# A minibinder against an AsnC family transcriptional regulator

The surface covered by this binder was made of two stretches of its target, an AsnC family transcriptional regulator. One was the N-terminus with the start of the adjoining helix. The other was a loop and the first turns of a later helix. Together they presented charged and polar side chains, exposed backbone and two tyrosine rings to a helical minibinder of 94 residues.

Target sequence: MKLSTKTRYGIRALLDIAQHDHEGLVLLRDIAKRQEISRNYLEQILISLKAAGLVRSERGNRGGFILAKPPSEIRLDQAVQVLEGKMALVECVNDPEVCPRTSFCPTHELWGEVTAAMSQVLKSKTLQDLLEMQKQKGHPRSDMYYI

Starting binder sequence: GGGRVSDADIKELKELFDELFKEVFKSPLVSKESKKLLDKIADAIEQAKEGEISKREMRRILYRMLDKLERKYPDDPKVRAAVNALRRKLDRMQ

Computed backbone of the complex, before any changes:
């Protein structure tokens, strides 16, 4: 199982905004440059995040974004669900009717358990947790680590 | 070859993908399936950047996705031009 590029880009964009929005709007073009994400693709990702209430854009300042709530209130399961949609390892866990074998397939129950465990980890983490993890690892070009 | 895609090639592929994405999204024929095809192109480029798939595998995936997009937009010259720009880049990357 692999998270989509859309989801990975969206989480990186949220983290980028969290790092930079204390001084006002974070511009789409700057996120795209720092994260190496194509601009139009990133715009659609950010529109999805805005529709979900995770970011806001300001009237009259096109291409600028801020977090809609503190990073400690942005749960990673919510963010991943917005971007990835259904989070099951296999489709039959999301929709039992797509597979005629669901009622008698022991692997269906197994994949449900693995999916629940993954979801629980994401529920236990917030965007703030990612910010703290990044501080511990350092920024790729952090000057404080150039001694 | 089946080698790794260079950073310069990845950058150009992302620029060409961005143009394709723009033209597909502008089209009145844009659909859920169009968006999925675009997501698969983005996935393949990123997987190639990370070394998870080879240049040959990425090219094969992209040609298939571009063919499907072209069939969905038979009368859109801007989508066709963006598809062909990507095809030409892939052709040069043998």
């Amino acid at each position: 199982m692999k998270l989509s590029t859309k989801t990975r880009y969206g989480i990186r964009a949220l983290l980028d905004i969290a790092q930079h929005d204390h001084e006002g709007l974070v511009l789409l073009r700057d996120i795209a440059k720092r994260q190496e994400i194509s601009r139009n693709y990133l715009e659609q990702i950010l529109i999805s995040l805005k529709a979900a209430g995770l970011v806001r854009s300001e009237r009259g300042n096109r291409g600028g974004f801020i977090l809609a709530k503190p990073p400690s209130e942005i749960r990673l399961d919510q963010a991943v669900q917005v971007l990835e949609g259904k989070m099951a390892l296999v489709e039959c866990v999301n929709d039992p009717e797509v597979c005629p074998r669901t009622s008698f397939c022991p692997t269906h129950e197994l994949w449900g358990e693995v999916t629940a465990a993954m979801s629980q980890v994401l529920k236990s983490k917030t965007l703030q947790d990612l910010l703290e993890m990044q501080k511990q690892k350092g920024h790729p070009r952090s000057d404080m680590y150039y001694i | 070859g089946g080698g790794r895609v260079s950073d310069a090639d990845i950058k150009e592929l992302k620029e060409l993908f961005d143009e394709l994405f723009k033209e597909v999204f502008k089209s009145p024929l844009v659909s859920k399936e169009s968006k999925k095809l675009l997501d698969k192109i983005a996935d393949a480029i990123e997987q190639a950047k990370e070394g998870e798939i080879s240049k040959r595998e990425m090219r094969r995936i992209l040609y298939r996705m571009l063919d499907k997009l072209e069939r969905k937009y038979p009368d859109d010259p801007k989508v066709r031009a963006a598809v062909n720009a990507l095809r030409r880049k892939l052709d040069r990357m043998q």

All structures were generated by a model, and all effects on binding were predicted from those interfaces, not measured.

At the start, the binder's helix 1 ran along the target from Glu36 to Gln44. Helix 2 and the loop after it met the target's Lys2, Thr5, Arg8 and Y9-bearing helix face, and also reached its Glu36 and Tyr41. Every swap below was made in the binder, and each mutant was built from, and compared with, the best design up to that point, called the working design.

## Helix 1 and the binder's periphery

The first mutant, F21V in helix 1, was more likely to bind, by the model. Phe21 had rested against the target's Asn40, Tyr41 and Gln44. Valine kept the first two contacts and gave up the third, while the backbone of binder Asp18 gained a hydrogen bond to target Asn40. The smaller side chain may have let the helix settle more comfortably against the target. This mutant became the working design.

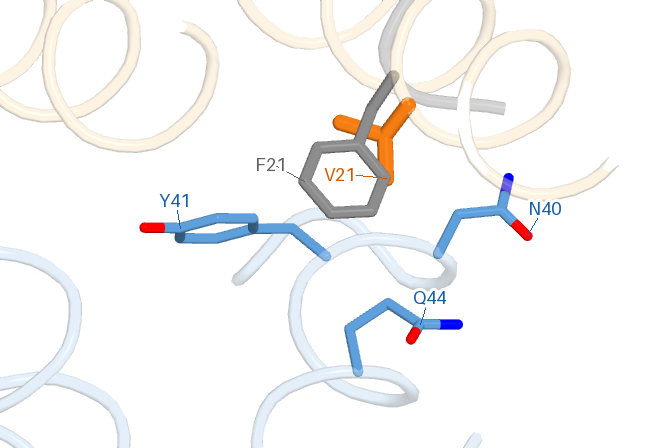
The F21V swap beside target Asn40, Tyr41 and Gln44, with the old side chain in gray, the new one in orange and target residues in blue. These views use one predicted model apiece and draw its polar contacts as dashes; the text follows the consensus of the predictions, so the two can differ.

One turn farther along, F25Q weakened the modelled interaction. Glutamine lay against the target's Gln44 just as Phe25 had, and binder Asp18 even added a hydrogen bond to the backbone of target Tyr41. The contacts therefore did not explain the decline, although a polar amide may have covered this spot less well than a largely nonpolar side chain. Phe25 stayed.

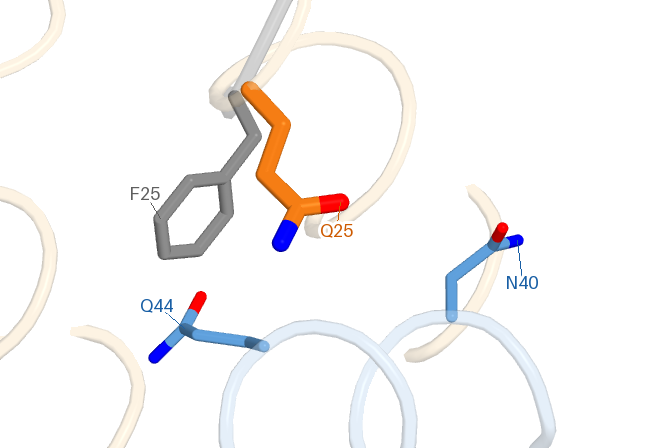
The F25Q swap with target Asn40 and Gln44.

With S54N, in the loop after helix 2, the predicted likelihood of binding was essentially unchanged. Neither serine nor asparagine made a lasting contact with the target, so one small polar residue had simply replaced another outside the interface. The swap was not kept.

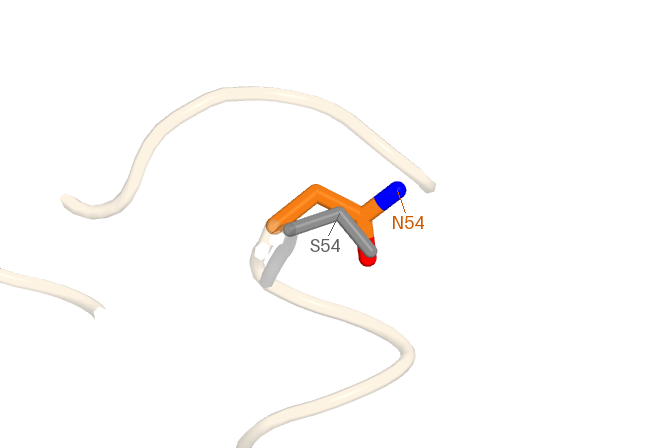
The S54N swap, with no target residue near enough to be drawn.

## The surface around the target's Asn40 and Tyr41

The D18F mutant, in helix 1, was far less likely to bind, by the model. Asp18 had hydrogen-bonded to the side chains of the target's Ser38 and Asn40 and to the backbone of Arg39 and Asn40. The first turn of a helix has backbone NH groups without partners, and a carboxylate is well suited to cap them. Phenylalanine offered bulk but no such bonds, which probably explains why the model could not place the mutant with confidence. It was discarded.

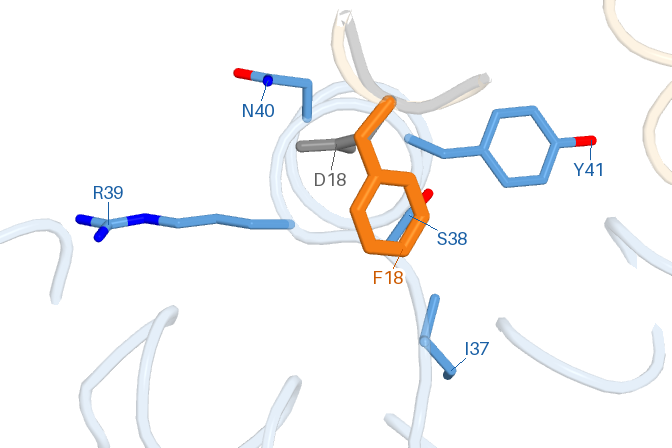
The D18F mutant laid onto the earlier pose, with target Ile37, Ser38, Arg39, Asn40 and Tyr41.

Combining F25L in helix 1 with A42R and E46G in helix 2 made the modelled interaction much weaker. In the working design, Phe25 had touched the target's Gln44 and Ala42 its Tyr41, while Glu46 had lain against target Thr5 and Tyr9 and hydrogen-bonded to the latter. The mutant had no dependable pose. Arginine brought a long, positive side chain toward an already basic surface, and glycine both removed contacts and tends to loosen helices. The blame could not be divided among the three swaps, and none was kept.

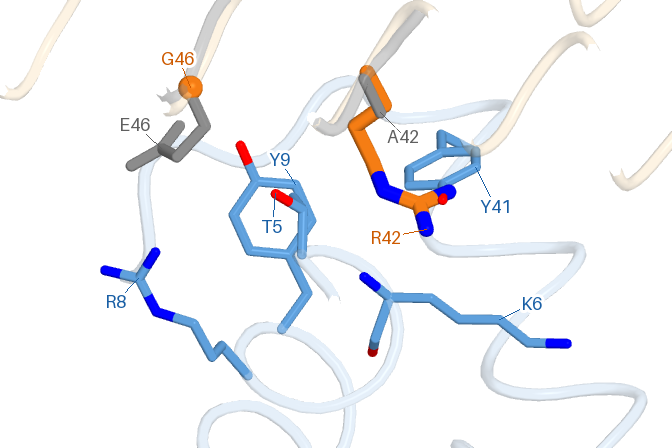
The E46G and A42R swaps laid onto the earlier pose, with target Thr5, Lys6, Arg8, Tyr9 and Tyr41.

A mutant carrying D18L in helix 1 with Q47R and E50K in helix 2 was also much less likely to bind, by the model, and its position on the target was uncertain. Leucine could not supply the hydrogen bonds of Asp18. Gln47 had only grazed the target's Lys2, and Glu50 had formed a salt bridge with target Arg8, so the other two swaps put positive charges near positive partners. Any of these could have done harm, and all three were dropped.

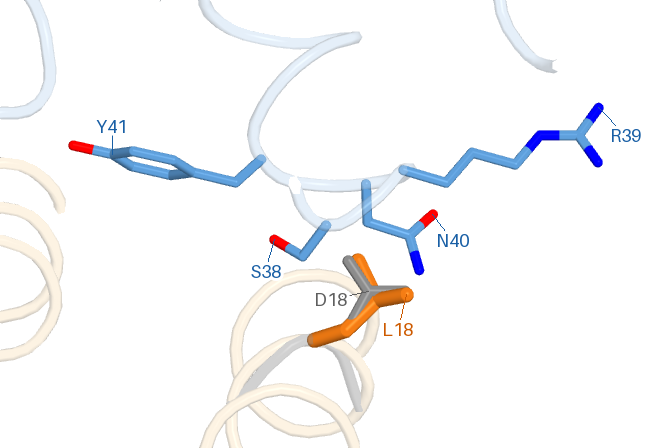
The D18L swap laid onto the earlier pose, with target Ser38, Arg39, Asn40 and Tyr41.

The modelled interaction weakened sharply with A42E in helix 2. Whereas alanine had touched only the target's Tyr41, glutamate also reached Thr5 and Tyr9 and made a hydrogen bond to Tyr9. Binder Asp18 traded its packing against target Arg39 for a hydrogen bond to the backbone of Tyr41. The added contacts may have been outweighed by the cost of stripping water from a carboxylate between two aromatic rings. The working design kept its alanine.

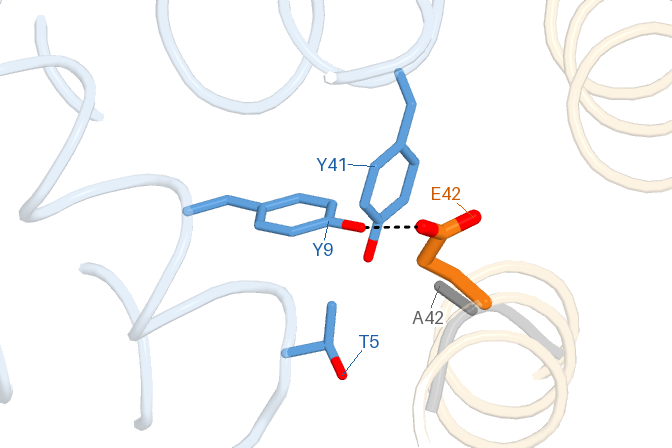
The A42E swap among target Thr5, Tyr9 and Tyr41.

At the same position, A42I strengthened the modelled interaction. Isoleucine extended alanine's single contact to the target's Thr5, Tyr9 and Tyr41, the same three residues that glutamate had reached. The contrast suggested that the space rewarded filling when the side chain was hydrophobic and could pack on the rings without burying a charge. Ile42 joined Val21 in the working design.

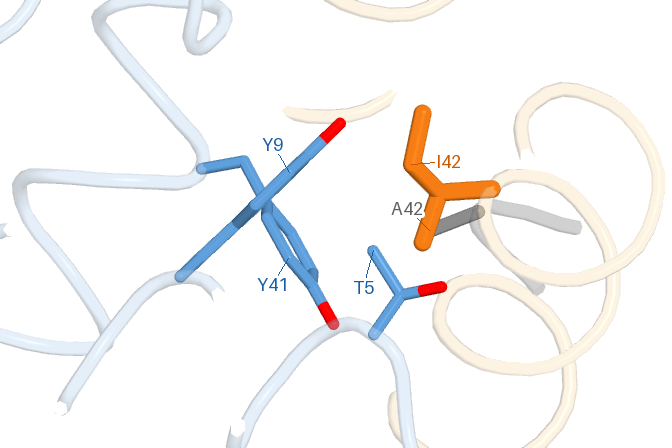
The A42I swap among target Thr5, Tyr9 and Tyr41.

## The contacts at the target's N-terminus and Gln44

Next door in helix 2, D43I left the binder far less likely to bind, by the model. Asp43 had hydrogen-bonded to both the backbone and the side chain of the target's Thr5, near the start of another target helix. Isoleucine could do neither, and it lay against target Tyr41 in a different pose. The aspartate had apparently helped to fix the binder's orientation, and it was retained.

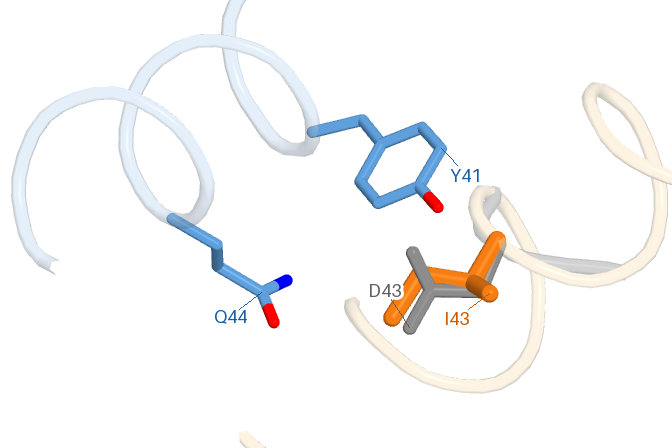
The D43I swap with target Tyr41 and Gln44, the old binder laid onto the new pose.

Back in helix 1, F25M made little difference to the modelled interaction. Methionine took over the ring's contact with the target's Gln44. Together with the glutamine result, this suggested that nonpolar bulk mattered more here than aromatic character. The working design was left as it was.

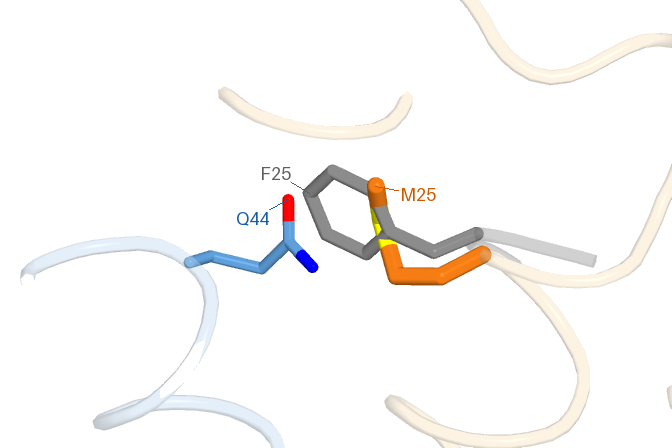
The F25M swap beside target Gln44.

The D43F mutant was less likely to bind, by the model. Its helix 2 phenylalanine leaned on the target's Lys2, and the aspartate's bonds to Thr5 were gone. Binder Glu46 lost its contact with target Thr5, and Glu50 lost its salt bridge with target Arg8. However, binder Asp39 now packed against target Thr5 and hydrogen-bonded to the backbone of Thr5 and Lys6. This stand-in may explain why the loss was milder than with isoleucine, but the swap was still rejected.

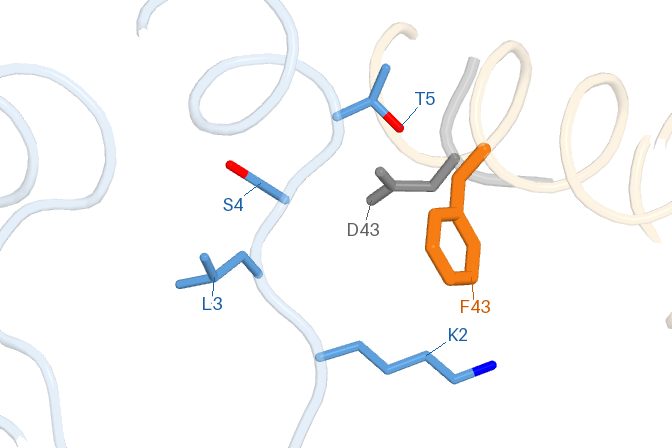
The D43F swap with target Lys2, Leu3, Ser4 and Thr5.

D43E, which lengthened the side chain by one methylene group and kept its charge, greatly weakened the modelled interaction. Glutamate did not reproduce the bonds to the target's Thr5 and instead touched Tyr41 as the pose shifted. Binder Phe17 moved from target Tyr41 to Asn40, and binder Asp39 met target Gln44. Binder Asp18 lost its packing on target Ser38 and its bond to the Arg39 backbone. Charge alone was evidently insufficient, and the site seemed to need the short reach of aspartate, which stayed in place.

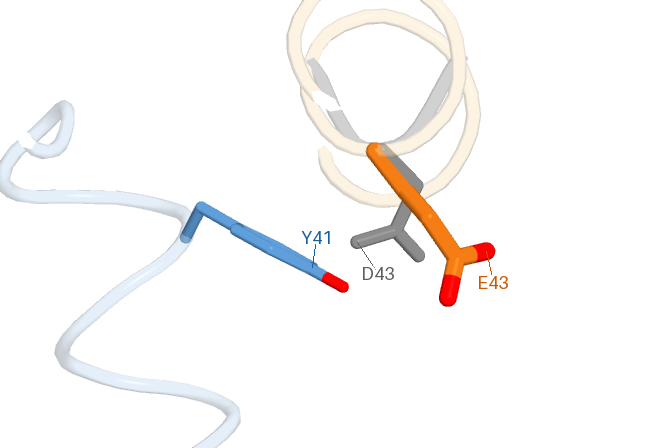
The D43E swap with target Tyr41, the old binder laid onto the new pose.

Together, E23R in helix 1, Q47D in helix 2 and V83I in helix 4 made binding more likely, by the model. Positions 23 and 83 had no persistent target contact before or after. Asp47 turned glutamine's glancing contact with the target's Lys2 into a salt bridge, while the backbone of binder Asp18 lost its hydrogen bond to target Asn40. The new charge pair was the most visible explanation, but it was never tested alone, and the other swaps could have acted through the binder's fold. All three entered the working design.

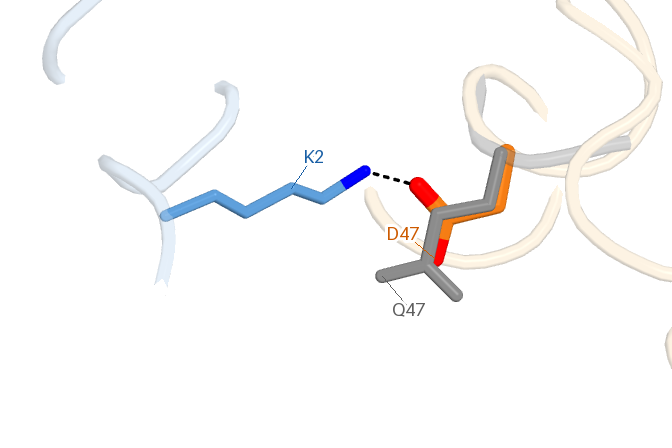
The Q47D swap beside target Lys2.

## The target's tyrosines and the interface rim

Reverting helix 2 with I42A weakened the modelled interaction. Alanine touched the target's Thr5 and Tyr41 but, unlike isoleucine, fell short of Tyr9. Binder Phe17 also lost contact with target Ser38. Binder Asp18 regained its packing on target Arg39 and its backbone bond to Asn40, yet this did not compensate. The reversal supported the value of hydrophobic bulk between the tyrosines, and Ile42 remained.

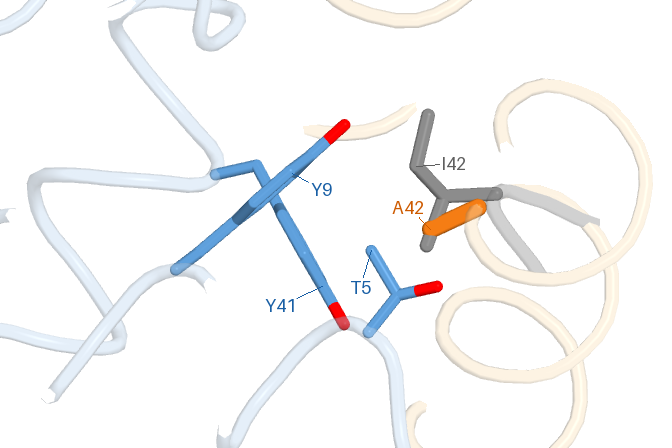
The I42A swap among target Thr5, Tyr9 and Tyr41.

The helix 1 mutant F25Y was about as likely to bind as the working design, by the model. Tyrosine preserved the ring and its packing against the target's Gln44, and the added hydroxyl found no new partner there. A polar tip thus seemed acceptable on a mostly nonpolar side chain. Phenylalanine was kept.

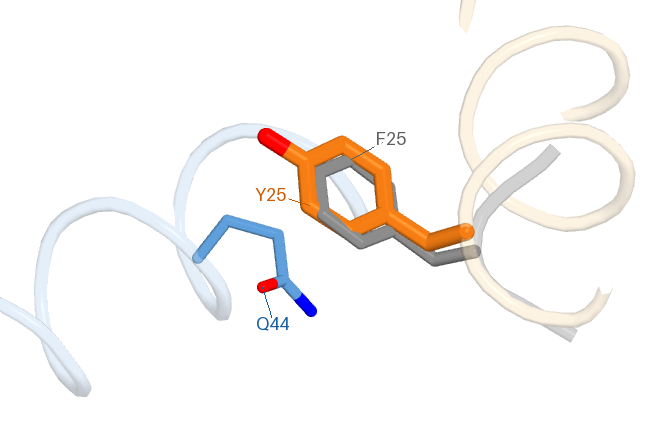
The F25Y swap beside target Gln44.

D39P, in helix 2, produced a much weaker modelled interaction. Asp39 had hydrogen-bonded to the target's Tyr41, which proline only brushed, and the bond from binder Lys14 to the backbone of target Glu36 disappeared as well. Proline lacks a backbone NH and can bend a helix, so the damage may have come from distortion as well as from the missing carboxylate. The mutant was set aside.

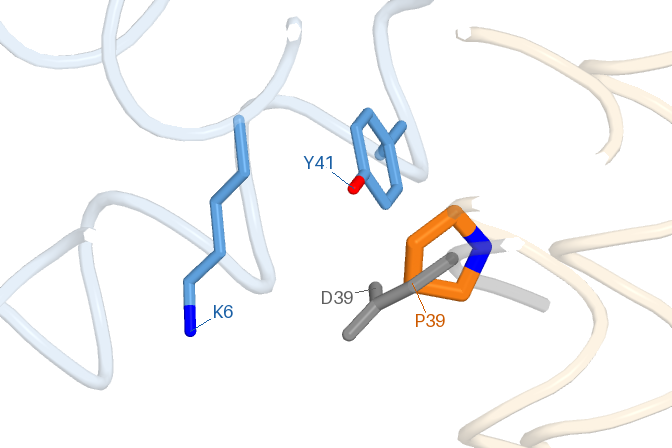
The D39P swap with target Lys6 and Tyr41.

By the model, F17L in helix 1 lowered the likelihood of binding. Phe17 had packed against the target's Ser38 and Tyr41, whereas leucine held no stable contact with the target. Although still hydrophobic, it probably lacked the reach and broad face of the ring. Phe17 was retained.

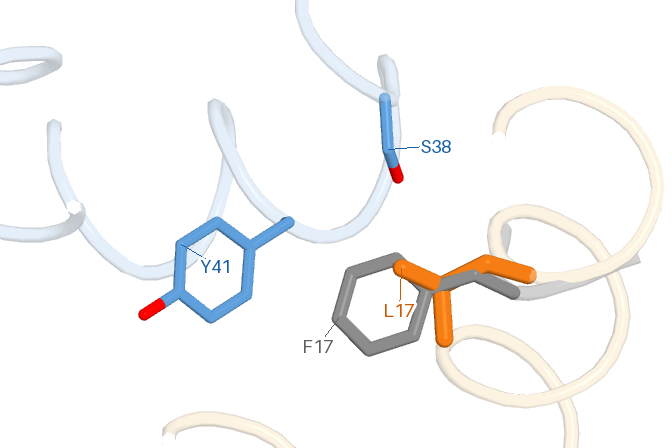
The F17L swap with target Ser38 and Tyr41.

Earlier in helix 1, I10V left the modelled interaction much as it was. Neither side chain engaged the target consistently, so removing one carbon cost no interface contact. The swap was not adopted.

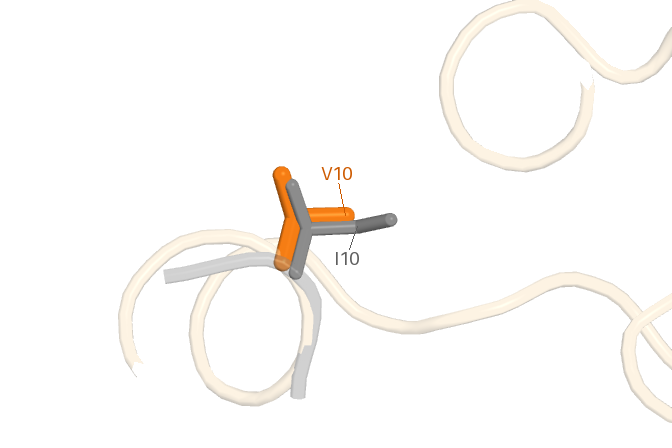
The I10V swap, with no target residue near enough to be drawn.

## The whole interface

The best design overall carried F21V, E23R, A42I, Q47D and V83I. By the model, it was far more likely to bind than the starting design, and its interface was predicted with confidence.

Final binder sequence: GGGRVSDADIKELKELFDELVKRVFKSPLVSKESKKLLDKIIDAIEDAKEGEISKREMRRILYRMLDKLERKYPDDPKVRAAINALRRKLDRMQ

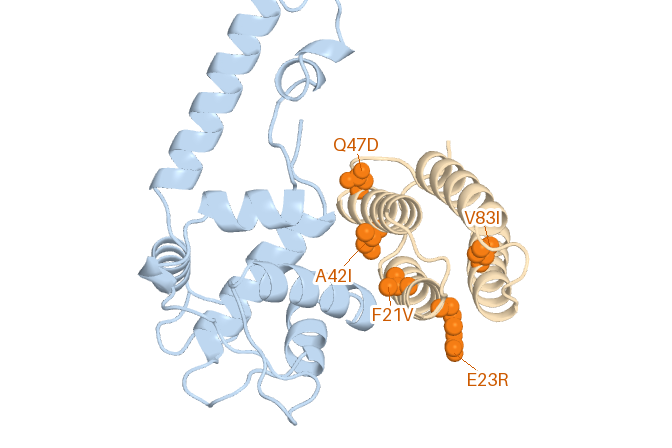
The final complex, with the target in pale blue, the binder in pale orange and the side chains that differ from the start as orange spheres.

The predictions favored a binder anchored by two aspartates at the starts of target helices: Asp18 against the target's Ser38, Arg39 and Asn40, and Asp43 against its Thr5. Between these anchors, they favored hydrophobic side chains of fitting size around the target's Tyr41, with an aromatic ring at binder position 17, a compact valine at 21 and an isoleucine at 42 that also reached target Tyr9. Binder Asp39 supplied a hydrogen bond to the same Tyr41. Position 25, against target Gln44, accepted phenylalanine, tyrosine or methionine.

At the rim, the favored design paired binder Asp47 and Glu52 with target Lys2, Glu50 with target Arg8, Glu46 with target Tyr9, and Lys14 and Lys49 with target Glu36, although none of these pairings was tested by a single swap. The predictions argued against replacing either anchor with a hydrophobic residue, lengthening Asp43, putting a charge at 42 or a proline at 39, shrinking Phe17, or placing glutamine at 25.